Designing a minibinder against a ribonuclease P protein

The target is the protein component of ribonuclease P from Chloracidobacterium: MTDVERPVAPVSCRFTKQARLRTPREFQRVYRQGRQLHSSLFTIFVAPNRLGRTRLGITASRKVSKSAVVRNRCRRRLREVFRRQQATLPVGWDIVVNVKFQLTTASYALIEQEFTRLMEKLSKLAAGSPAEPTGEVSD

The starting design is a 90-residue minibinder: KKLKPFAVESYDEENGEYVLRLFVYDEDDDDDFIDFDRISVRFKPDSDGGLTAIIDSDIEKFDKKIVKTFLRKAKKYEKKVKKKLKKLKQ

A model of the two together, with the target as the first chain:
Amino acid sequence: MTDVERPVAPVSCRFTKQARLRTPREFQRVYRQGRQLHSSLFTIFVAPNRLGRTRLGITASRKVSKSAVVRNRCRRRLREVFRRQQATLPVGWDIVVNVKFQLTTASYALIEQEFTRLMEKLSKLAAGSPAEPTGEVSD
Amino acid sequence: KKLKPFAVESYDEENGEYVLRLFVYDEDDDDDFIDFDRISVRFKPDSDGGLTAIIDSDIEKFDKKIVKTFLRKAKKYEKKVKKKLKKLKQ
């Protein structure tokens, strides 16, 4: 009974938690400490962490689309792009992707191209210097 | 319990702008994710020592308390940036 030996749904849901930023505090830290990388499809914030792995957070607000189906599709496509490049990314970074409206109509190839372009900038940051704040911090 | 908005001041090196963002949690029907709307103002230094300010967000979609908080923080940050720029020219 091979089907009984492969429970997929519960295990898959738990493993995605390990790869994602999920709490308000985690997002706030990246926004406060992170460097900004710009594209017409999204703005990406990157900040070092101390976890030995790179994690992804995605925001797709109702200003991007009022349709939850559309917003979830954006998240799924970005997660797929991230998964396919994960082995080439620097280790130990939190990445927050703020989706723009233009992503909702972009081809997968364009999304992948723009994400790759910005991740090349991240790789230069990781190789070239200690992380510094991107500007003045208030609070 | 509503999550409170939070403000972030930053310098955008690619565009040469000082940016204030107020992040406002956007609670959706879907409990699986956290989303934010944001109100932003960008301050770009000009050649004569002033600042050009651009609000690049549709502030009309936010309630009046949020807009009031944003404008207060934006005015405070503008003064902070002007002071910083004045010191750099000395």

The site on the target includes a largely nonpolar patch formed by P24, F27, Y31 and T59, and a strand carrying Q36 and H38. It is also rich in positive charge, with R20, R62, K63 and K66 in loops and R71, R75 and R79 on a helix. The binder meets it with three strands and several loops.

Every structure here is a model, and every gain, loss or tie is estimated by computation, not measured. Each variant is built on, and compared with, the best design so far, called the parent sequence.

The first variant combines S10N, D31E, R38E and K61L, and predicted affinity rises sharply. On the binder's third strand, R38 only grazes the target's N98, whereas glutamate hydrogen bonds to it and forms a salt bridge with target K63, a natural fit for so basic a surface. N10, on the first strand, hydrogen bonds to the backbone of target Y31. In the binder's loops, L61 settles against target R62 and K66, while position 31 makes no lasting contact. The pose shifts too, so no swap can claim the gain alone. All four enter the parent sequence.

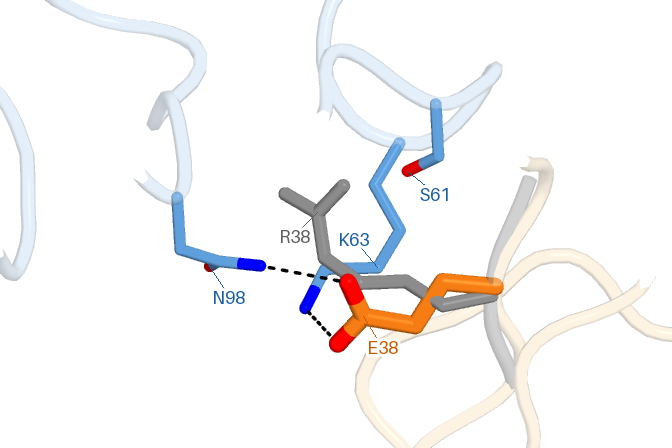
R38E beside target S61, K63 and N98, with the old binder overlaid on the new pose, the old side chain gray, the new one orange and target residues blue. Throughout, dashed lines are the polar contacts of just the one model drawn; the discussion ignores those that don't recur across predictions.

N10F, D12S, D37Q and E38L together are computed to be strongly unfavorable. F10 trades a hydrogen bond for contact with target Y31 and F45, and position 12 stays peripheral. On the third strand, Q37 and L38 give up the salt bridges to target R62 and K63, a loss the added aromatic contact apparently cannot repay.

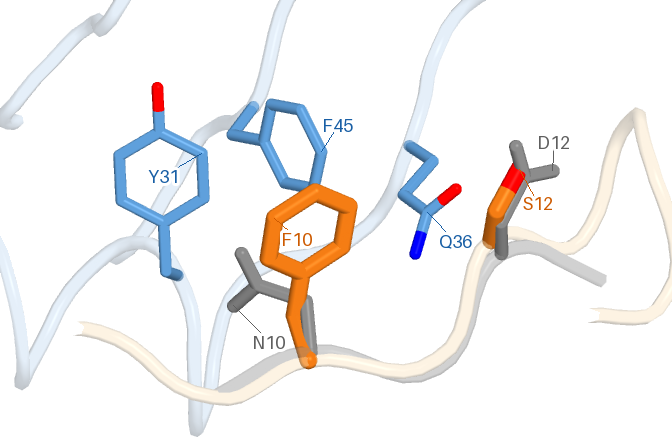
N10F and D12S, overlaid in the new pose, with target Y31, Q36 and F45.

With D32A and E38I, predicted affinity falls steeply. Alanine removes a binder loop's salt bridge to target R20. Isoleucine rests against target S61 but cannot reproduce glutamate's polar bonds to K63 and N98. Both swaps take an acid away from a basic partner, which is the likely cost.

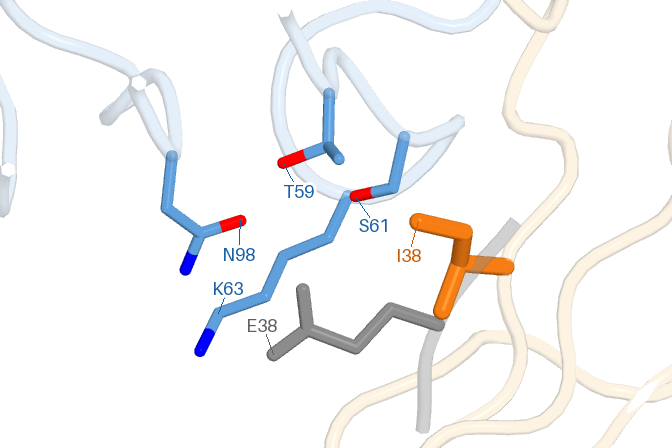
E38I with target T59, S61, K63 and N98.

A variant carrying N10L, E14Q, L61A and F62A is predicted to impair binding severely. L10 still touches target Y31 but has no side-chain group to hydrogen bond with, while Q14 stays against target H38. The alanines leave their loop without its hold on target R62 and K66, plausibly because they are too short, and the binder shifts.

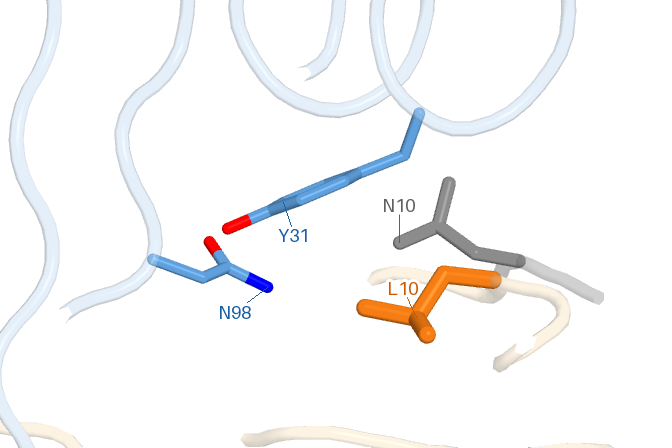
N10L, overlaid in the new pose, with target Y31 and N98.

Next come F33Q, D35Y, E38D and F62Y, and predicted affinity falls a long way. In the loop before the third strand, Q33 leaves target R75 for a hydrogen bond to R20. Y35 hydrogen bonds to target R79 but forfeits aspartate's salt bridges to R71 and R75. The shorter D38 still pairs with target K63 but no longer bonds to N98, so keeping that charge is not enough to rescue this combination.

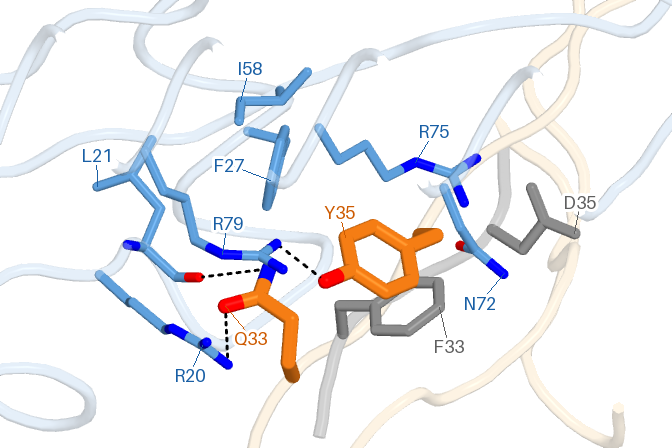
D35Y and F33Q with target residues including R20, R75 and R79.

R21F with K89L leaves predicted affinity essentially unchanged. On the second strand, F21 lies against target F45, which arginine only brushed, and position 89 on the binder's helix stays out of contact. Elsewhere, binder N10 gains hydrogen bonds as Y11 and E14 lose theirs, so the changes may cancel. Neither swap is kept.

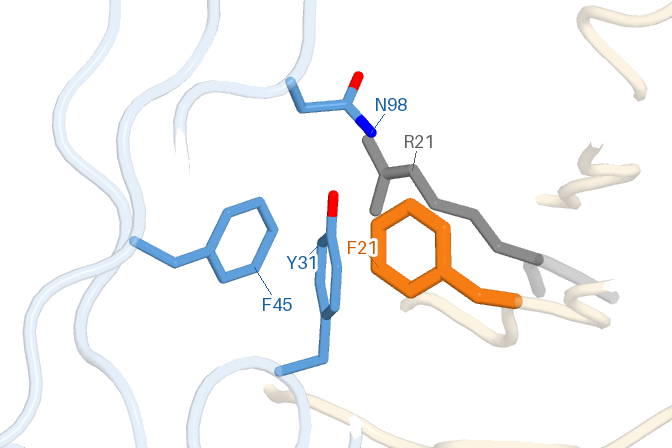
R21F with target Y31, F45 and N98.

The set Y11F, R21G, D35E and F36P is computed to be highly unfavorable. F11 keeps its backbone bond to target Q36, and G21 loses only faint contacts. The longer E35 pairs with target R79 in place of R71 and R75. P36 gains a backbone bond to target A60, but retains only F27 from the patch that phenylalanine covered. Glycine and proline may also disturb the binder's own backbone.

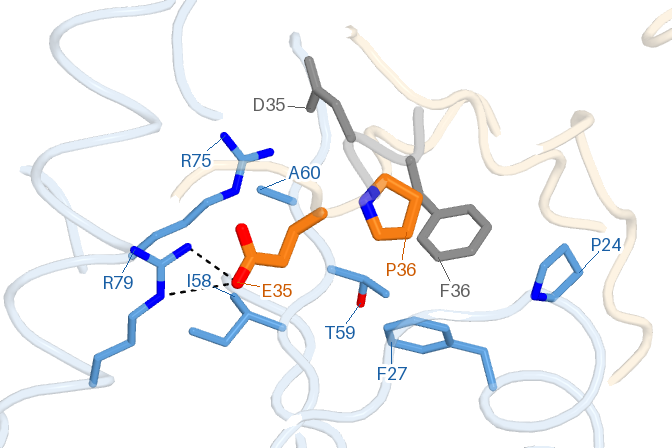
F36P and D35E with target residues including P24, F27, T59, A60, R75 and R79.

Predicted affinity falls sharply with F6Y, V8L, N10Y and D56E. E56 preserves a loop's salt bridge to target K63, while the other swaps enlarge first-strand side chains. Y6 loses contact with target Q28, L8 picks it up, and Y10 leans on target Y31 and F45 without asparagine's hydrogen bond. Binder F23 comes away from target Y31, and binder I34 from target T23 and P24, suggesting that the extra bulk crowds them out.

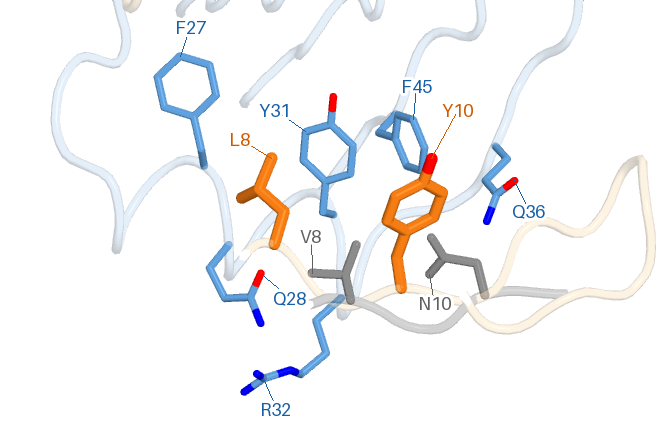
N10Y and V8L with target residues including Q28, Y31 and F45.

The pair F23V and E38Y is predicted to impair binding greatly. On the second strand, the smaller V23 reaches target Y31 but no longer T59. Y38 lies across target S61, K63 and N98 with neither the salt bridge nor the hydrogen bond, so filling that space seems a poor substitute for matching its chemistry.

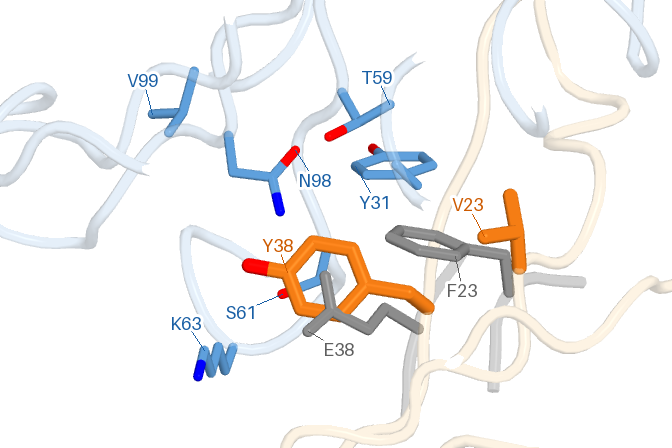
E38Y and F23V with target residues including Y31, T59, K63 and N98.

For F6V with F62Y, the computed effect is strongly unfavorable. Locally little seems amiss: V6 still meets target P24 and Q28, and Y62 sits more firmly on target R62. But the pose shifts, and binder N10, F23 and Y25 lose contacts with target Y31, T59 and P24, respectively. The ring at position 6 may help set how the whole sheet lies.

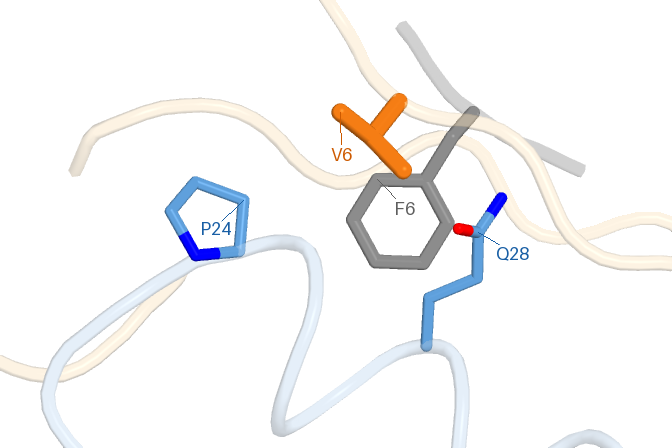
F6V with target P24 and Q28.

When E38Y is paired with V67I, predicted affinity falls steeply. Position 67, on the binder's helix, has no stable contact with the target before or after. Y38 makes just a backbone hydrogen bond to target K63, giving up the salt bridge and the bond to N98. That points to the missing glutamate, although an effect of I67 on the fold cannot be excluded.

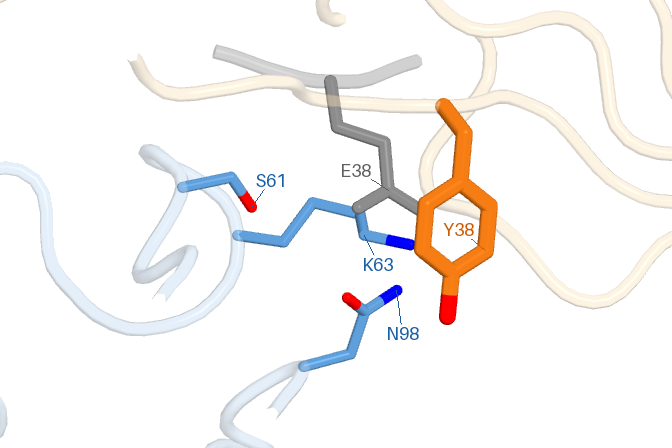
E38Y with target S61, K63 and N98.

D37T and F62V are predicted to impair binding severely. Binder D37 holds target R62 by both a salt bridge and a hydrogen bond to its backbone, whereas neutral threonine hardly reaches it. V62 loses only a glancing contact, but its neighbor L61 also loses its backbone bond to target R62. A loosened grip on that arginine is the likely cause.

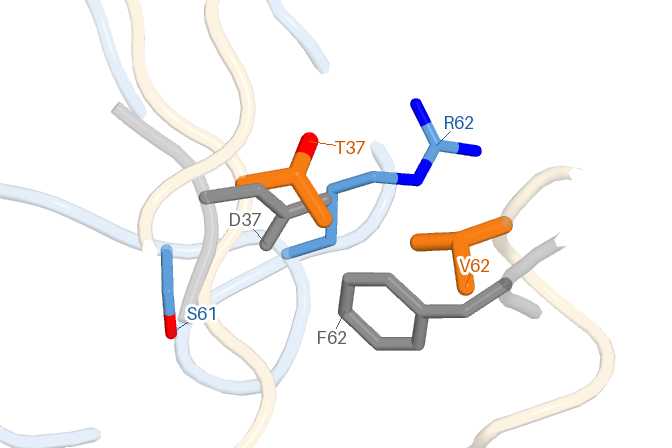
D37T and F62V with target S61 and R62.

The combination of N10K, F33G, E38P and S40E is computed to be very unfavorable. In the parent sequence these positions engage target Y31, R75, K63 and N98. The variant cannot be placed reliably on the target, so there are no new contacts to interpret, though proline generally sits badly within a strand.

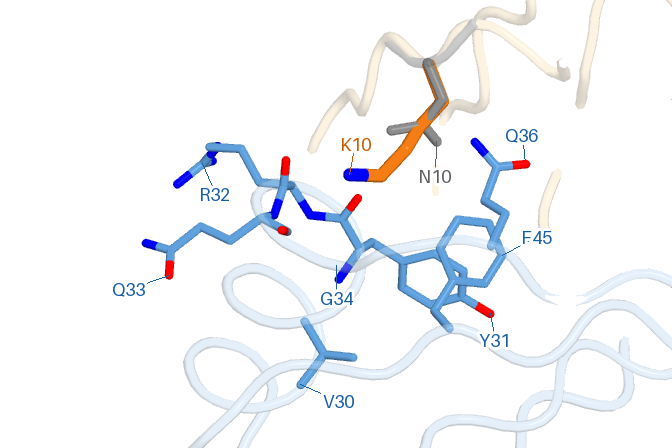
N10K, with the variant overlaid on the parent's pose, near target residues including Y31, R32 and Q36.

E14D, E38Y, D56E and L61D bring a large fall in predicted affinity. The shorter D14 loses a loop's hydrogen bond to target H38. In the shifted pose neither Y38 nor E56 pairs with target K63, and D61 abandons leucine's contacts with target R62 and K66. Even on a basic surface, an added acid need not find a partner.

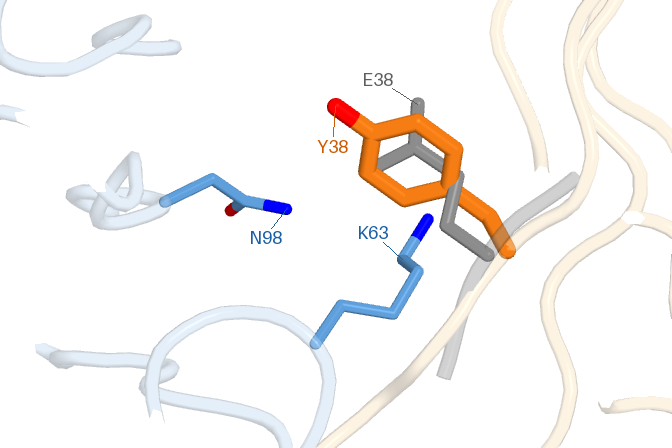
E38Y, overlaid in the new pose, with target K63 and N98.

The pair P5Y and E31Q is predicted to improve binding. Neither binder position makes a lasting contact with the target before or after, so the contacts do not explain the gain. Replacing proline might steady the first strand next to F6, but that is conjecture, and the loop swap could matter too. Both join the parent sequence.

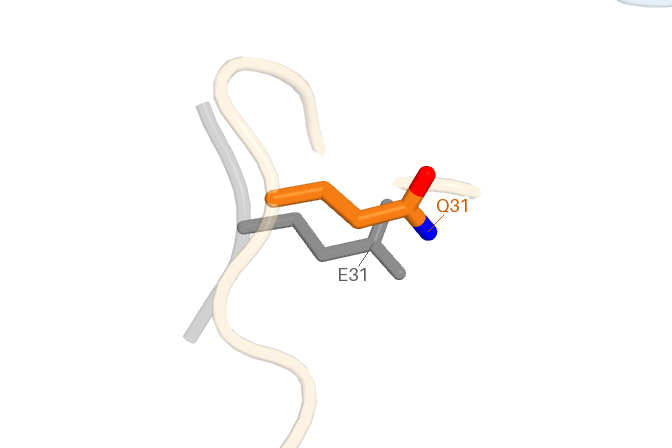
E31Q on the binder, with no target residue near enough to be drawn.

On this new parent, F6S, F33E, D37E and E38H are computed to be strongly unfavorable. E37 keeps aspartate's interactions with target R62, so the cost probably lies elsewhere. S6 exchanges broad contact with target P24, F27 and Q28 for a hydrogen bond to Q28. E33 only skims target R75 despite its complementary charge, and H38 scarcely reaches target K63 and N98.

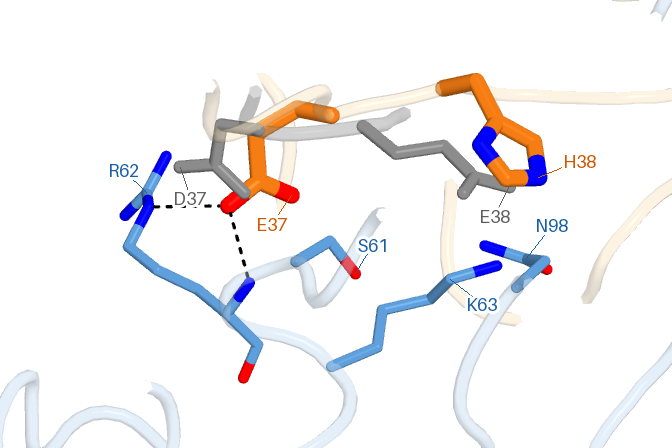
D37E and E38H with target S61, R62, K63 and N98.

With E14G, R21I, S40Y and D58Q, predicted affinity falls sharply. Glycine leaves no side chain to rest on target H38, and bulky Y40, on the third strand, loses serine's hydrogen bond to target K63. I21 and Q58 find new contacts with target Y31 and K63, respectively, but these apparently do not compensate.

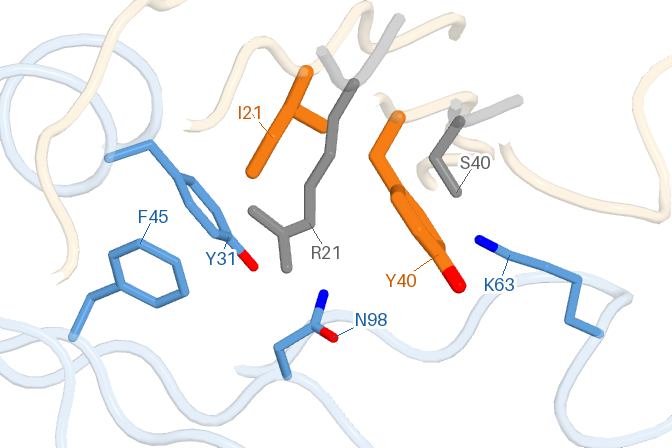
R21I and S40Y with target Y31, F45, K63 and N98.

F6G together with F62L is predicted to impair binding greatly. L62 loses only a light touch on target R62, whereas G6 removes the ring covering target P24, F27 and Q28. The pose shifts, and binder F23 and F36 lose contact with target T59 and P24, respectively, again suggesting that F6 helps seat its neighbors.

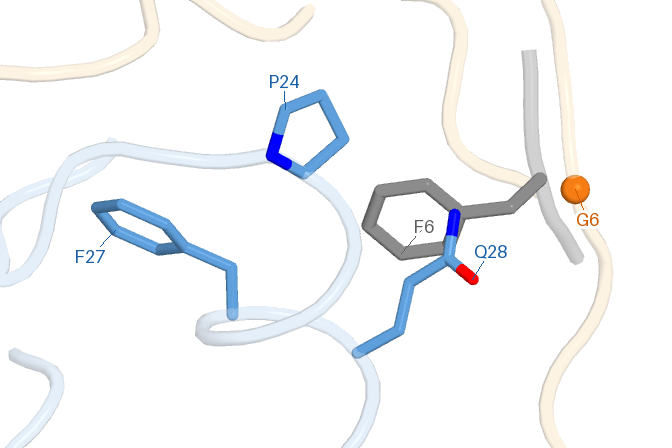
F6G with target P24, F27 and Q28.

The best design overall carries P5Y, S10N, D31Q, R38E and K61L relative to the start. Its predicted binding is far better, and its interface is modelled with confidence: KKLKYFAVENYDEENGEYVLRLFVYDEDDDQDFIDFDEISVRFKPDSDGGLTAIIDSDIELFDKKIVKTFLRKAKKYEKKVKKKLKKLKQ

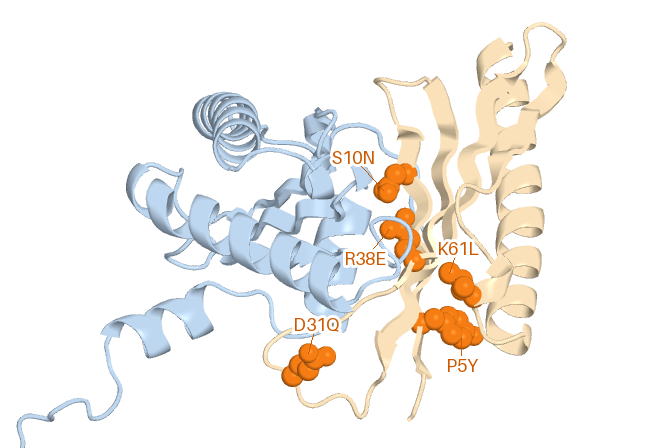
The final complex, with the target pale blue, the binder pale orange and side chains that differ from the start shown as orange spheres.

The predictions favor a binder that meets this target's positive charges with well-placed acids, although swaps always come in groups here, so each position's role is an inference. The best-supported choice is glutamate at binder position 38, reaching both K63 and N98 on the target: every variant that replaces it fares far worse. Binder D37 pairs with target R62, and binder D35 with target R71 and R75, while the binder's S40 and D56 add to the hold on target K63.

Over the target's P24, F27, Y31 and T59, the predictions favor hydrophobic cover from the binder: phenylalanines at 6, 23 and 36, supported by V8, Y25 and I34. They also favor asparagine at 10 for its hydrogen bond to the target backbone, phenylalanine at 33 against target R75, and leucine at 61 against target R62 and K66. They argue against trading paired acids for neutral or bulky side chains, shrinking the contacting phenylalanines, crowding the first strand's contact face, and adding negative charge at the expense of a well-seated nonpolar residue.